Mutating a nanobody against an RNA-binding S4 domain protein

The target was an RNA-binding S4 domain-containing protein from Actinomycetes.

Target sequence: MREITPRVYSRPARRAARVRPWQDEPVTIVPISDDSIRLGQFLKLAGLADSGADARTLLDEGEVKVNGEPESRRGRQLRKGDVVEVDDPRGSNSAEVG

Starting nanobody, numbered sequentially along the chain: EVQLVESGGGVVQPGRSLRLSCAASGFTFFIHYMHWVRQAPGKGLEWIGNINDNGYTDYNPSLKSLVTISRDDSTNTLYLQMNSLRAEDTAIYYCAREKLDATTNGDIRGLDYWGKGTLVTVSS

Computed backbone of the complex, before any changes:
Amino acid sequence: MREITPRVYSRPARRAARVRPWQDEPVTIVPISDDSIRLGQFLKLAGLADSGADARTLLDEGEVKVNGEPESRRGRQLRKGDVVEVDDPRGSNSAEVG
Amino acid sequence: EVQLVESGGGVVQPGRSLRLSCAASGFTFFIHYMHWVRQAPGKGLEWIGNINDNGYTDYNPSLKSLVTISRDDSTNTLYLQMNSLRAEDTAIYYCAREKLDATTNGDIRGLDYWGKGTLVTVSS
Repeated sequence: MREITPRVYSRPARRAARVRPWQDEPVTIVPISDDSIRLGQFLKLAGLADSGADARTLLDEGEVKVNGEPESRRGRQLRKGDVVEVDDPRGSNSAEVG
Repeated sequence: EVQLVESGGGVVQPGRSLRLSCAASGFTFFIHYMHWVRQAPGKGLEWIGNINDNGYTDYNPSLKSLVTISRDDSTNTLYLQMNSLRAEDTAIYYCAREKLDATTNGDIRGLDYWGKGTLVTVSS
């Protein structure tokens, strides 16, 4: 098994019955050890992408947003508090840099 | 605790090949860019190259034809393959981890953890 963050990724599910599905969903905070991190690294760390190739595909196809804005550069520096969303056919997942 | 432990150094004859290993622990290896740097006796640090989290490599142009960097994320191991070794390749070889917020390729100031190094001596 590749060493991604399976507990974070495997728990992206909406909280059961807390709010209606189209409303506010919890954002998982994924801690980083420095002041910032590249978007491509964070997508893998947070489990939002399964691999580097997957991360590139998501970025190239416009499936990634940072703080609500589309981002296609895997080298984009993210700072603590930034929120990354991946919108793919299976649904959306998000994580906050912590 | 972050640890990087190099191995595979020793005395080799000129013209031979040698593969160095770096065992990493205490951090999320698979997302980090990793580097090899060397220091010949009485000289400064010389950057050899790096490998990013997706396996892409970049090398010091003067060494590019002699070295190959690879990684195995399943065993948290970084490798340096060196071919056609010469006496001038005698050095202590270090592996080092790039900080997540480093923005300058090849800048050793962006390397936050270093191994203790492994000595390679190329001698006839």

All structures and outcomes described here are predictions from a structural model and have not been verified by experiment.

The first candidate carried F30K in the binder's CDR1. F30 lay against K44, a residue in a target helix, and made a backbone hydrogen bond to it. The mutation gave a large predicted loss, and the variant could not be placed on the target with confidence. Lysine probably hurt by removing a broad nonpolar surface and bringing a positive charge next to another lysine.

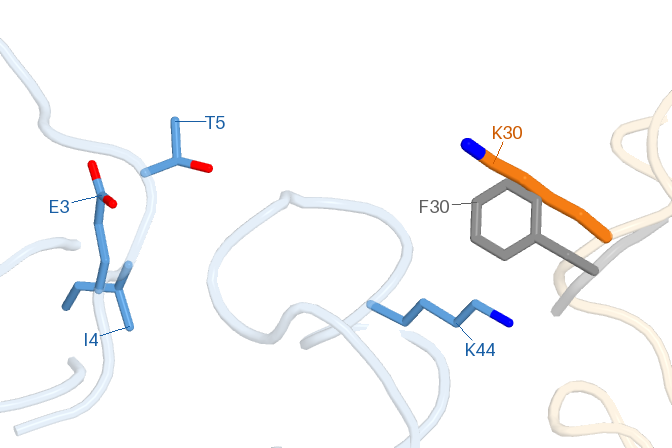
F30K is shown near target K44, with the old side chain in gray, the new one in orange and target residues in blue. Throughout, dashed lines are the polar contacts of just the one model drawn; the text counts only contacts that most of the models share.

The neighboring CDR1 position was changed with I31S. The isoleucine rested on target L45 and formed a backbone hydrogen bond to target Q41. Computed binding went down sharply. No reliable complex emerged, but serine is small and polar, so it likely gave up the hydrophobic contact with the target leucine.

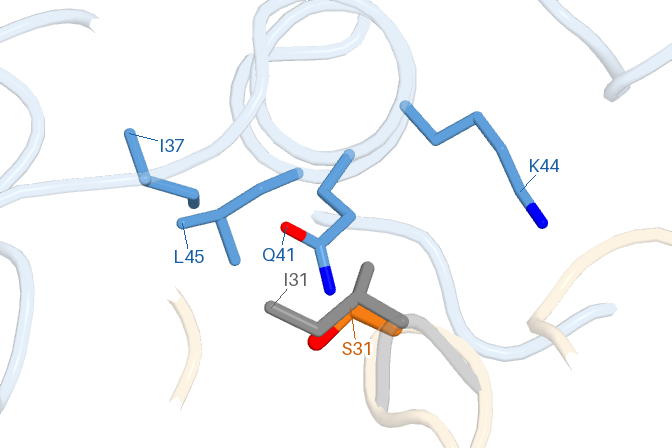
I31S is overlaid on the baseline pose, with target I37, Q41, K44 and L45.

F30L put an aliphatic side chain in place of the binder ring that lay against target K44. It was predicted to be deleterious, though less so than F30K. Leucine kept both the packing and the backbone hydrogen bond, so the contacts alone did not explain the loss. A flat ring may cover the hydrocarbon part of the lysine side chain better.

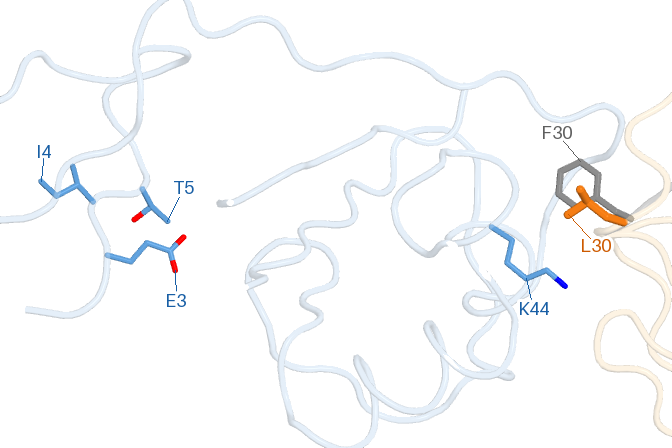
F30L is shown with target E3, I4, T5 and K44.

In CDR3, L100E replaced a leucine that nestled against target loop residues D34 and I37 and made a backbone hydrogen bond to D34. The predicted loss was large, and the binding mode became uncertain. Glutamate would be a poor partner for either target residue, repelling the aspartate and offering little nonpolar surface to the isoleucine.

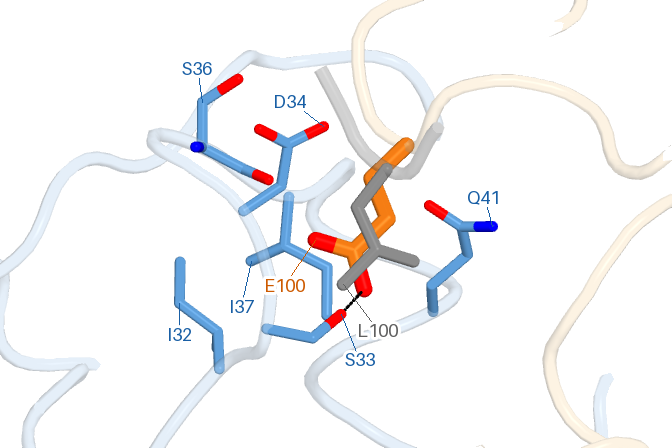
L100E appears among target residues including D34, I37 and Q41.

The next candidate carried D53H in CDR2. Binder D53 formed salt bridges with target K44 and R74, as well as a backbone hydrogen bond to K44. The mutation was predicted to be strongly deleterious and left no trustworthy pose. Histidine is bulkier and lacks the negative charge, so it presumably could not pair with these basic residues as aspartate had.

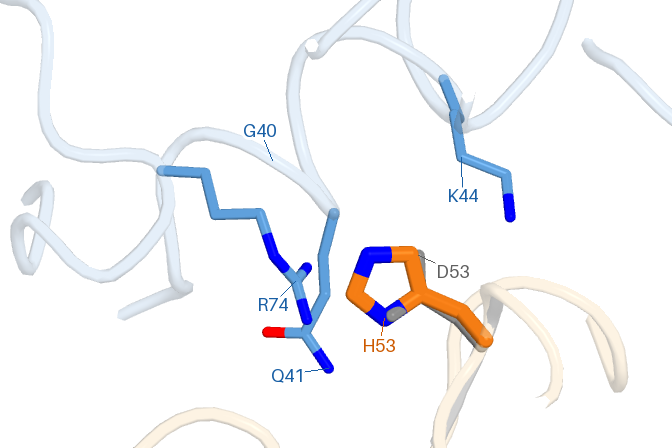
D53H is overlaid on the baseline pose, with target G40, Q41, K44 and R74.

T103Y enlarged a CDR3 residue that only grazed target R38 and Q77. Computed binding went down, and the model no longer settled on a clear arrangement of the two proteins. The threonine's faint contacts offered little explanation, although a tyrosine ring may have been too large for this edge of the interface.

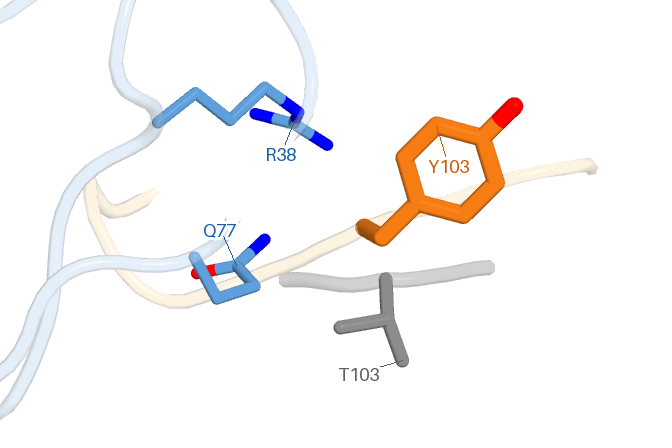
T103Y is shown beside target R38 and Q77.

With F30S, a small polar side chain took the place of the binder phenylalanine on target K44. A large predicted loss followed, with no dependable placement of the binder. Together, the substitutions at this position suggested a need for nonpolar bulk: phenylalanine did best, leucine was a partial substitute, and lysine and serine fell far behind.

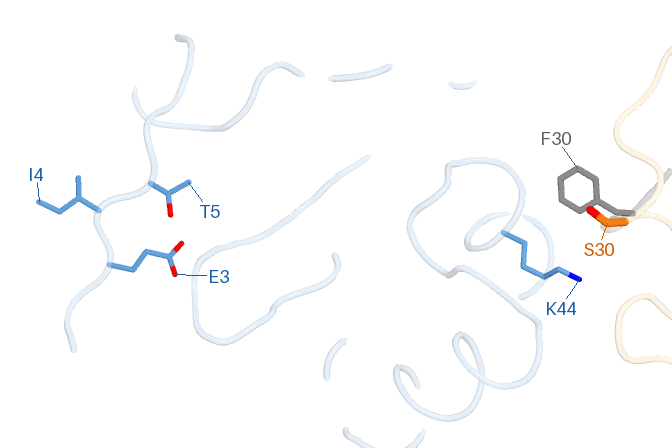
F30S is shown with target K44 and the stretch from E3 to T5.

D101N removed a negative charge from CDR3. Binder D101 touched target S36 and sat close to the like charges of target D34 and D35. The mutation was predicted to be neutral, so the starting design remained the baseline. The asparagine packed against D34 and S36 and formed a hydrogen bond to D35. These contacts looked more favorable, and they did not explain the absence of a gain.

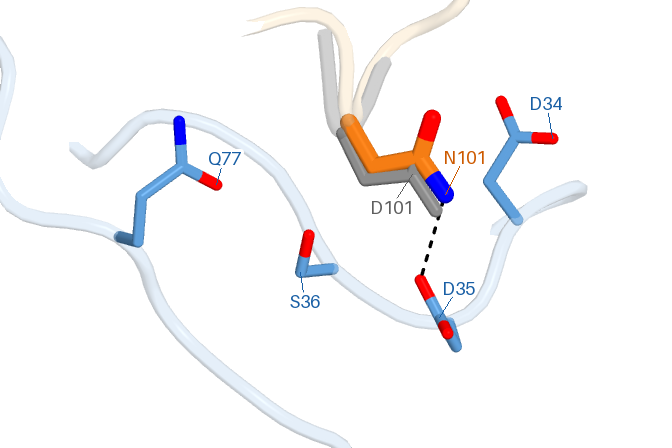
D101N is shown with target D34, D35, S36 and Q77.

Back in CDR1, H32Y replaced a histidine that made only glancing contact with target Q41. Computed binding went up, and this candidate became the baseline. The tyrosine brushed target S33 as well as Q41, too small a difference to account clearly for the gain. The larger ring may have filled space at the rim or steadied the binder's loop.

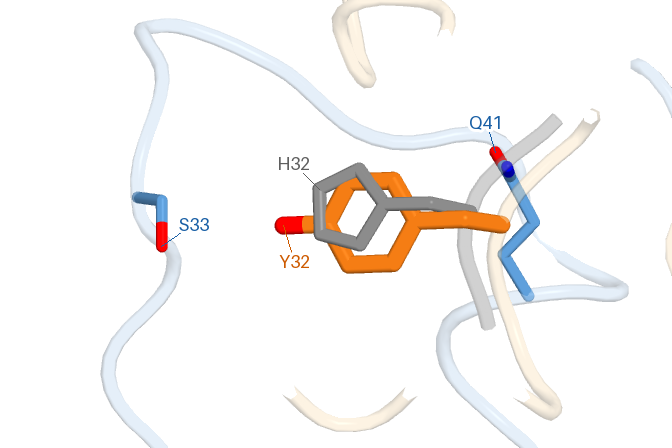
H32Y is shown next to target S33 and Q41.

On the baseline carrying Y32, D53L put a nonpolar side chain where the binder's aspartate paired with target K44 and R74. The result was a large predicted loss and an uncertain pose. Leucine branches much as aspartate does but cannot form salt bridges, which suggested that a similar shape was not enough here.

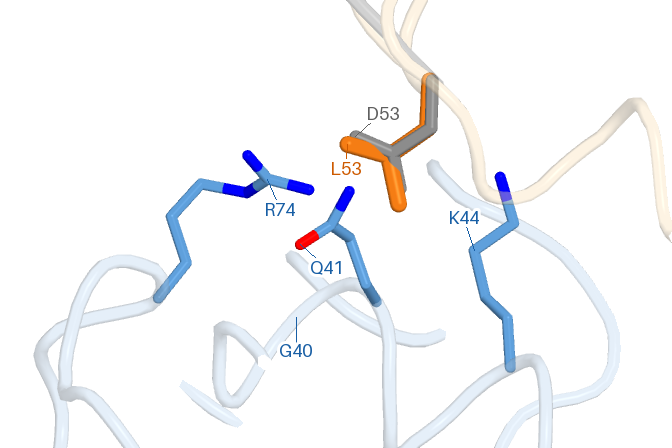
D53L is laid onto the baseline pose near target K44 and R74.

L100E was then tried in the presence of Y32. Binder L100 still lay against target D34 and I37, with its backbone hydrogen bond to D34. Once again the mutation was predicted to be strongly deleterious, and no convincing complex was found. The change in CDR1 had apparently done nothing to ease the cost of placing an acid beside this acidic target loop.

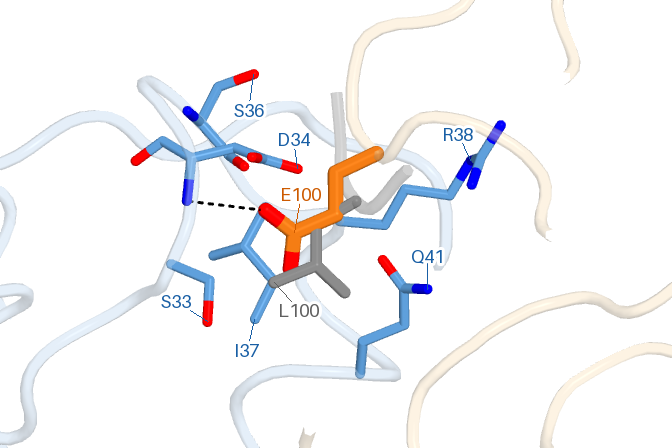
L100E is shown with target S33, D34, S36, I37, R38 and Q41.

I31F introduced an aromatic ring into CDR1. In this baseline, binder I31 contacted target K44 and L45 and kept its backbone hydrogen bond to target Q41. Computed binding went down steeply, and the binder's position could not be established. Since both serine and phenylalanine fared badly, the site probably required a hydrophobic side chain of limited size to fit against the helix.

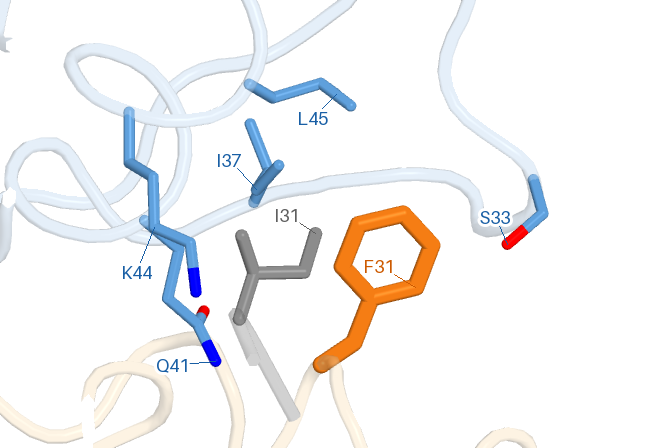
I31F appears with target residues including Q41, K44 and L45.

The CDR3 mutation K99Y replaced a lysine that was in only light contact with target D34. It produced a large predicted loss, with no reliable pose to inspect. So slight a contact did not explain so large an effect. The lysine may have offset nearby negative charge or supported the shape of CDR3, or the tyrosine may simply not have fitted.

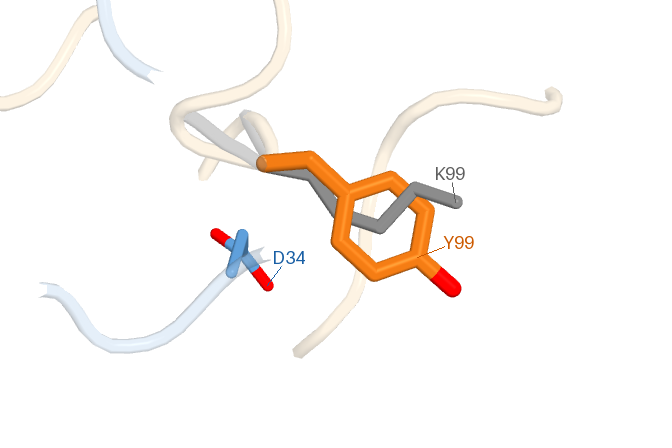
K99Y is overlaid on the baseline pose beside target D34.

D53E kept the binder's negative charge while lengthening, by one methylene group, the side chain that bridged target K44 and R74. This mutation was predicted to be highly deleterious, and the geometry of the complex was left unresolved. Charge alone thus seemed insufficient, probably because the carboxylate also had to sit at the right distance from the backbone.

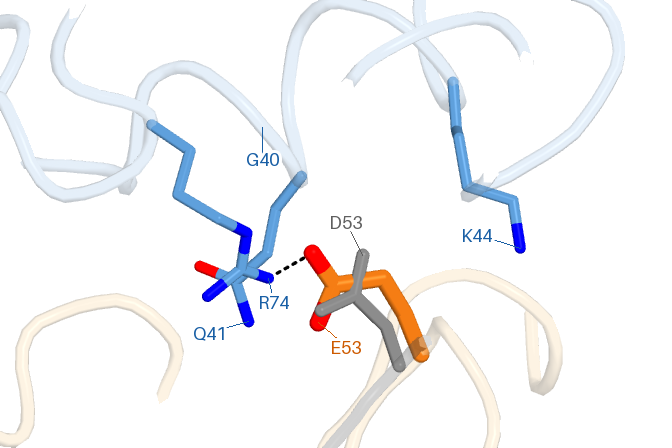
D53E is shown with target G40, Q41, K44 and R74.

D101N was also tried on the baseline carrying Y32. Here binder D101 lay against target D34 and S36, with its charge near those of D34 and D35. This time there was a predicted gain, and N101 joined Y32 in the baseline. The asparagine hydrogen-bonded to D35 and stayed in contact with S36, plausibly trading repulsion for a favorable polar interaction. The contacts did not reveal why the same mutation had been neutral earlier, but the difference suggested that its value depended on the surrounding sequence.

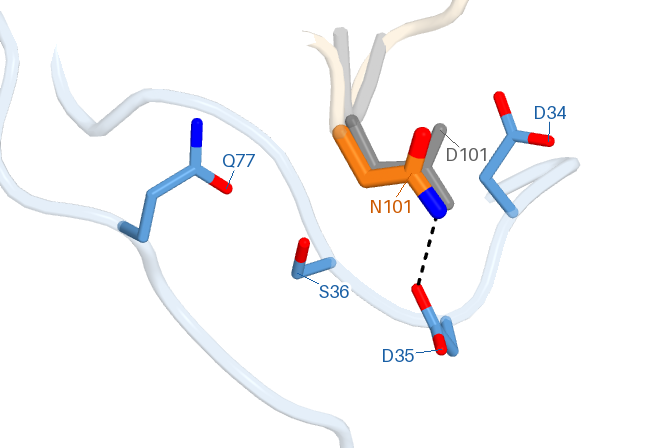
D101N is shown beside target D34, D35 and S36, with Q77 also drawn.

The next candidate added D53Y to this baseline, exchanging the binder's salt-bridge partner for target K44 and R74 for an aromatic residue. Computed binding went down by a wide margin, and the model gave no credible docking arrangement. A tyrosine hydroxyl can form hydrogen bonds, but it is uncharged and would likely have reached well beyond the spot that the carboxylate occupied.

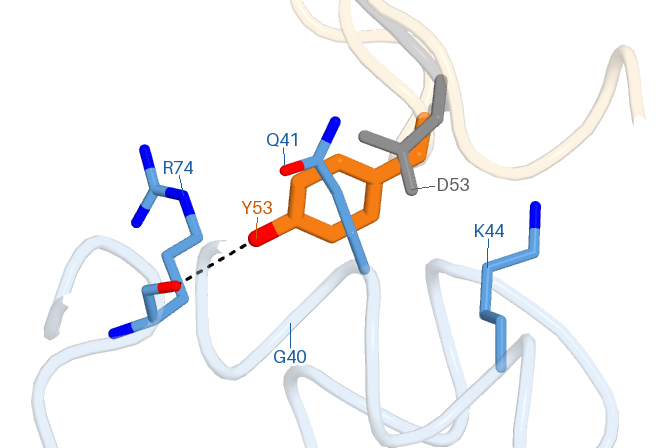
D53Y appears among target G40, Q41, K44 and R74.

D53E was revisited with both Y32 and N101 in place, while binder D53 still formed its salt bridges to target K44 and R74. The predicted loss was again large, but now the contacts could be examined. Glutamate kept the salt bridge to R74 and the backbone hydrogen bond to K44, and it pressed against target Q41 and K44. Its salt bridge to K44 was missing, supporting the idea that the shorter aspartate was better placed to engage both basic residues at once.

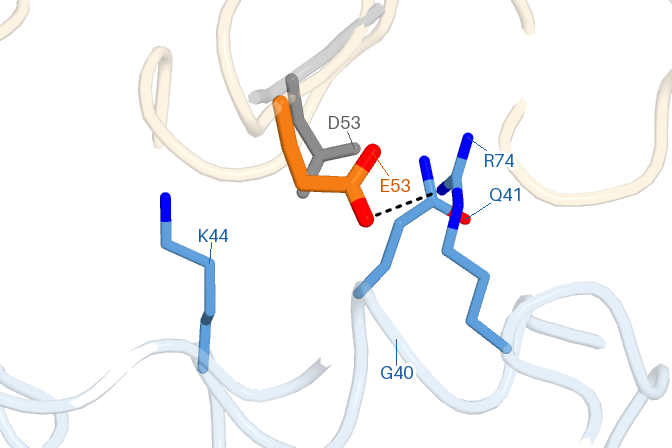
D53E is shown near target Q41, K44 and R74.

N54D placed a negative charge at the adjacent CDR2 position, where the asparagine rested on target G52. The mutation was predicted to be beneficial and was carried into the baseline. Aspartate preserved the contact with G52 and added a salt bridge to target R56, in a helix. Because asparagine and aspartate are nearly the same shape, the binder probably gained this charge pair without disturbing its fit.

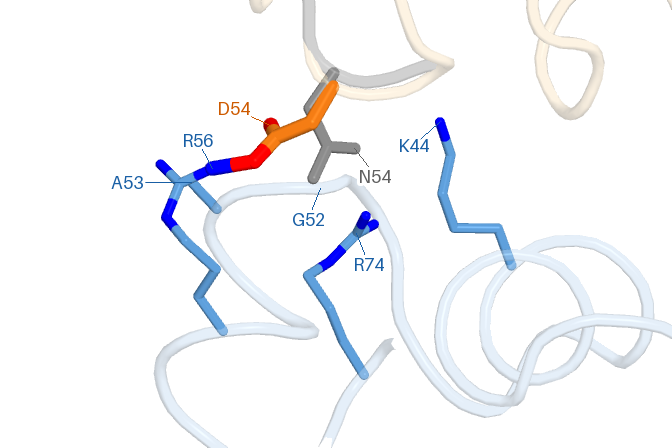
N54D is shown with target K44, G52, A53, R56 and R74.

L100H put a polar ring in place of the binder leucine that lay against target D34 and I37. Computed binding went down greatly, and the baseline was retained. The histidine still touched those residues, made backbone hydrogen bonds to target D34, R38 and Q77, and both contacted and hydrogen-bonded to target Q41. Binder Y32 also gained a hydrogen bond to target S33. However, binder N101 lost its packing against target D34 and S36 and its hydrogen bond to D35. CDR3 had likely shifted to accommodate the ring, and the new polar contacts apparently did not make up for that shift or for the missing hydrophobic side chain.

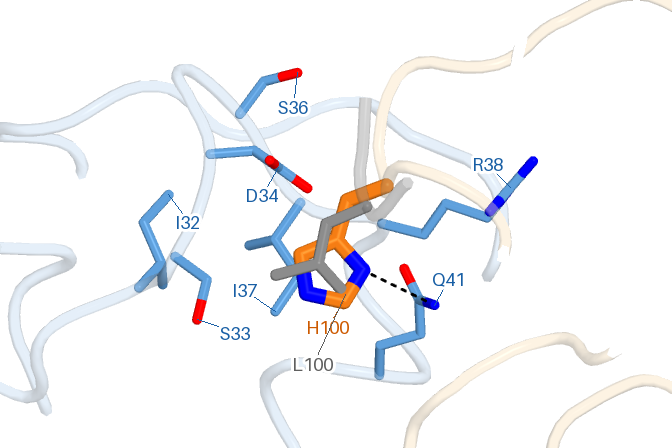
L100H is shown with target residues including D34, I37, R38 and Q41.

The best design overall combined H32Y, N54D and D101N. It showed a large predicted gain over the starting nanobody, and its interface was modelled with moderate confidence.

Final sequence: EVQLVESGGGVVQPGRSLRLSCAASGFTFFIYYMHWVRQAPGKGLEWIGNINDDGYTDYNPSLKSLVTISRDDSTNTLYLQMNSLRAEDTAIYYCAREKLNATTNGDIRGLDYWGKGTLVTVSS

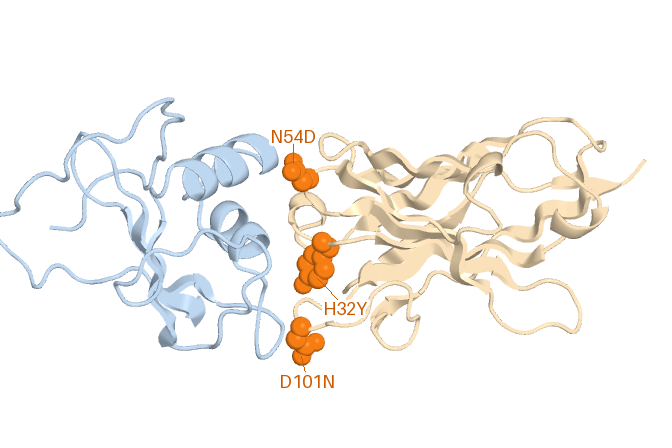
The whole final complex is shown with the target in pale blue, the binder in pale orange and the side chains that differ from the start as orange spheres.

For this target, the predictions favored well-fitted hydrophobic side chains in CDR1 and CDR3: binder F30 against target K44, I31 against target K44 and L45, and L100 against target D34 and I37. They also favored short acidic side chains in CDR2, with binder D53 pairing with target K44 and R74 and binder D54 with target R56. Beside the target's acidic D34 and D35, a neutral asparagine was preferred at binder position 101, at least once tyrosine occupied position 32. Binder Y33, E98 and A102 engaged target R38 through packing, a salt bridge and a backbone hydrogen bond, respectively, and Y33 also hydrogen-bonded to target R74, although alternatives at these positions went untested.

The predictions argued against polar or charged replacements at binder positions 30, 31 and 100, and against aromatic bulk in place of I31, K99 or T103. Every replacement tried for binder D53 was disfavored, even glutamate. What they favored overall was a binder that matched the target's local charges while preserving the size and shape of the side chains that already fitted.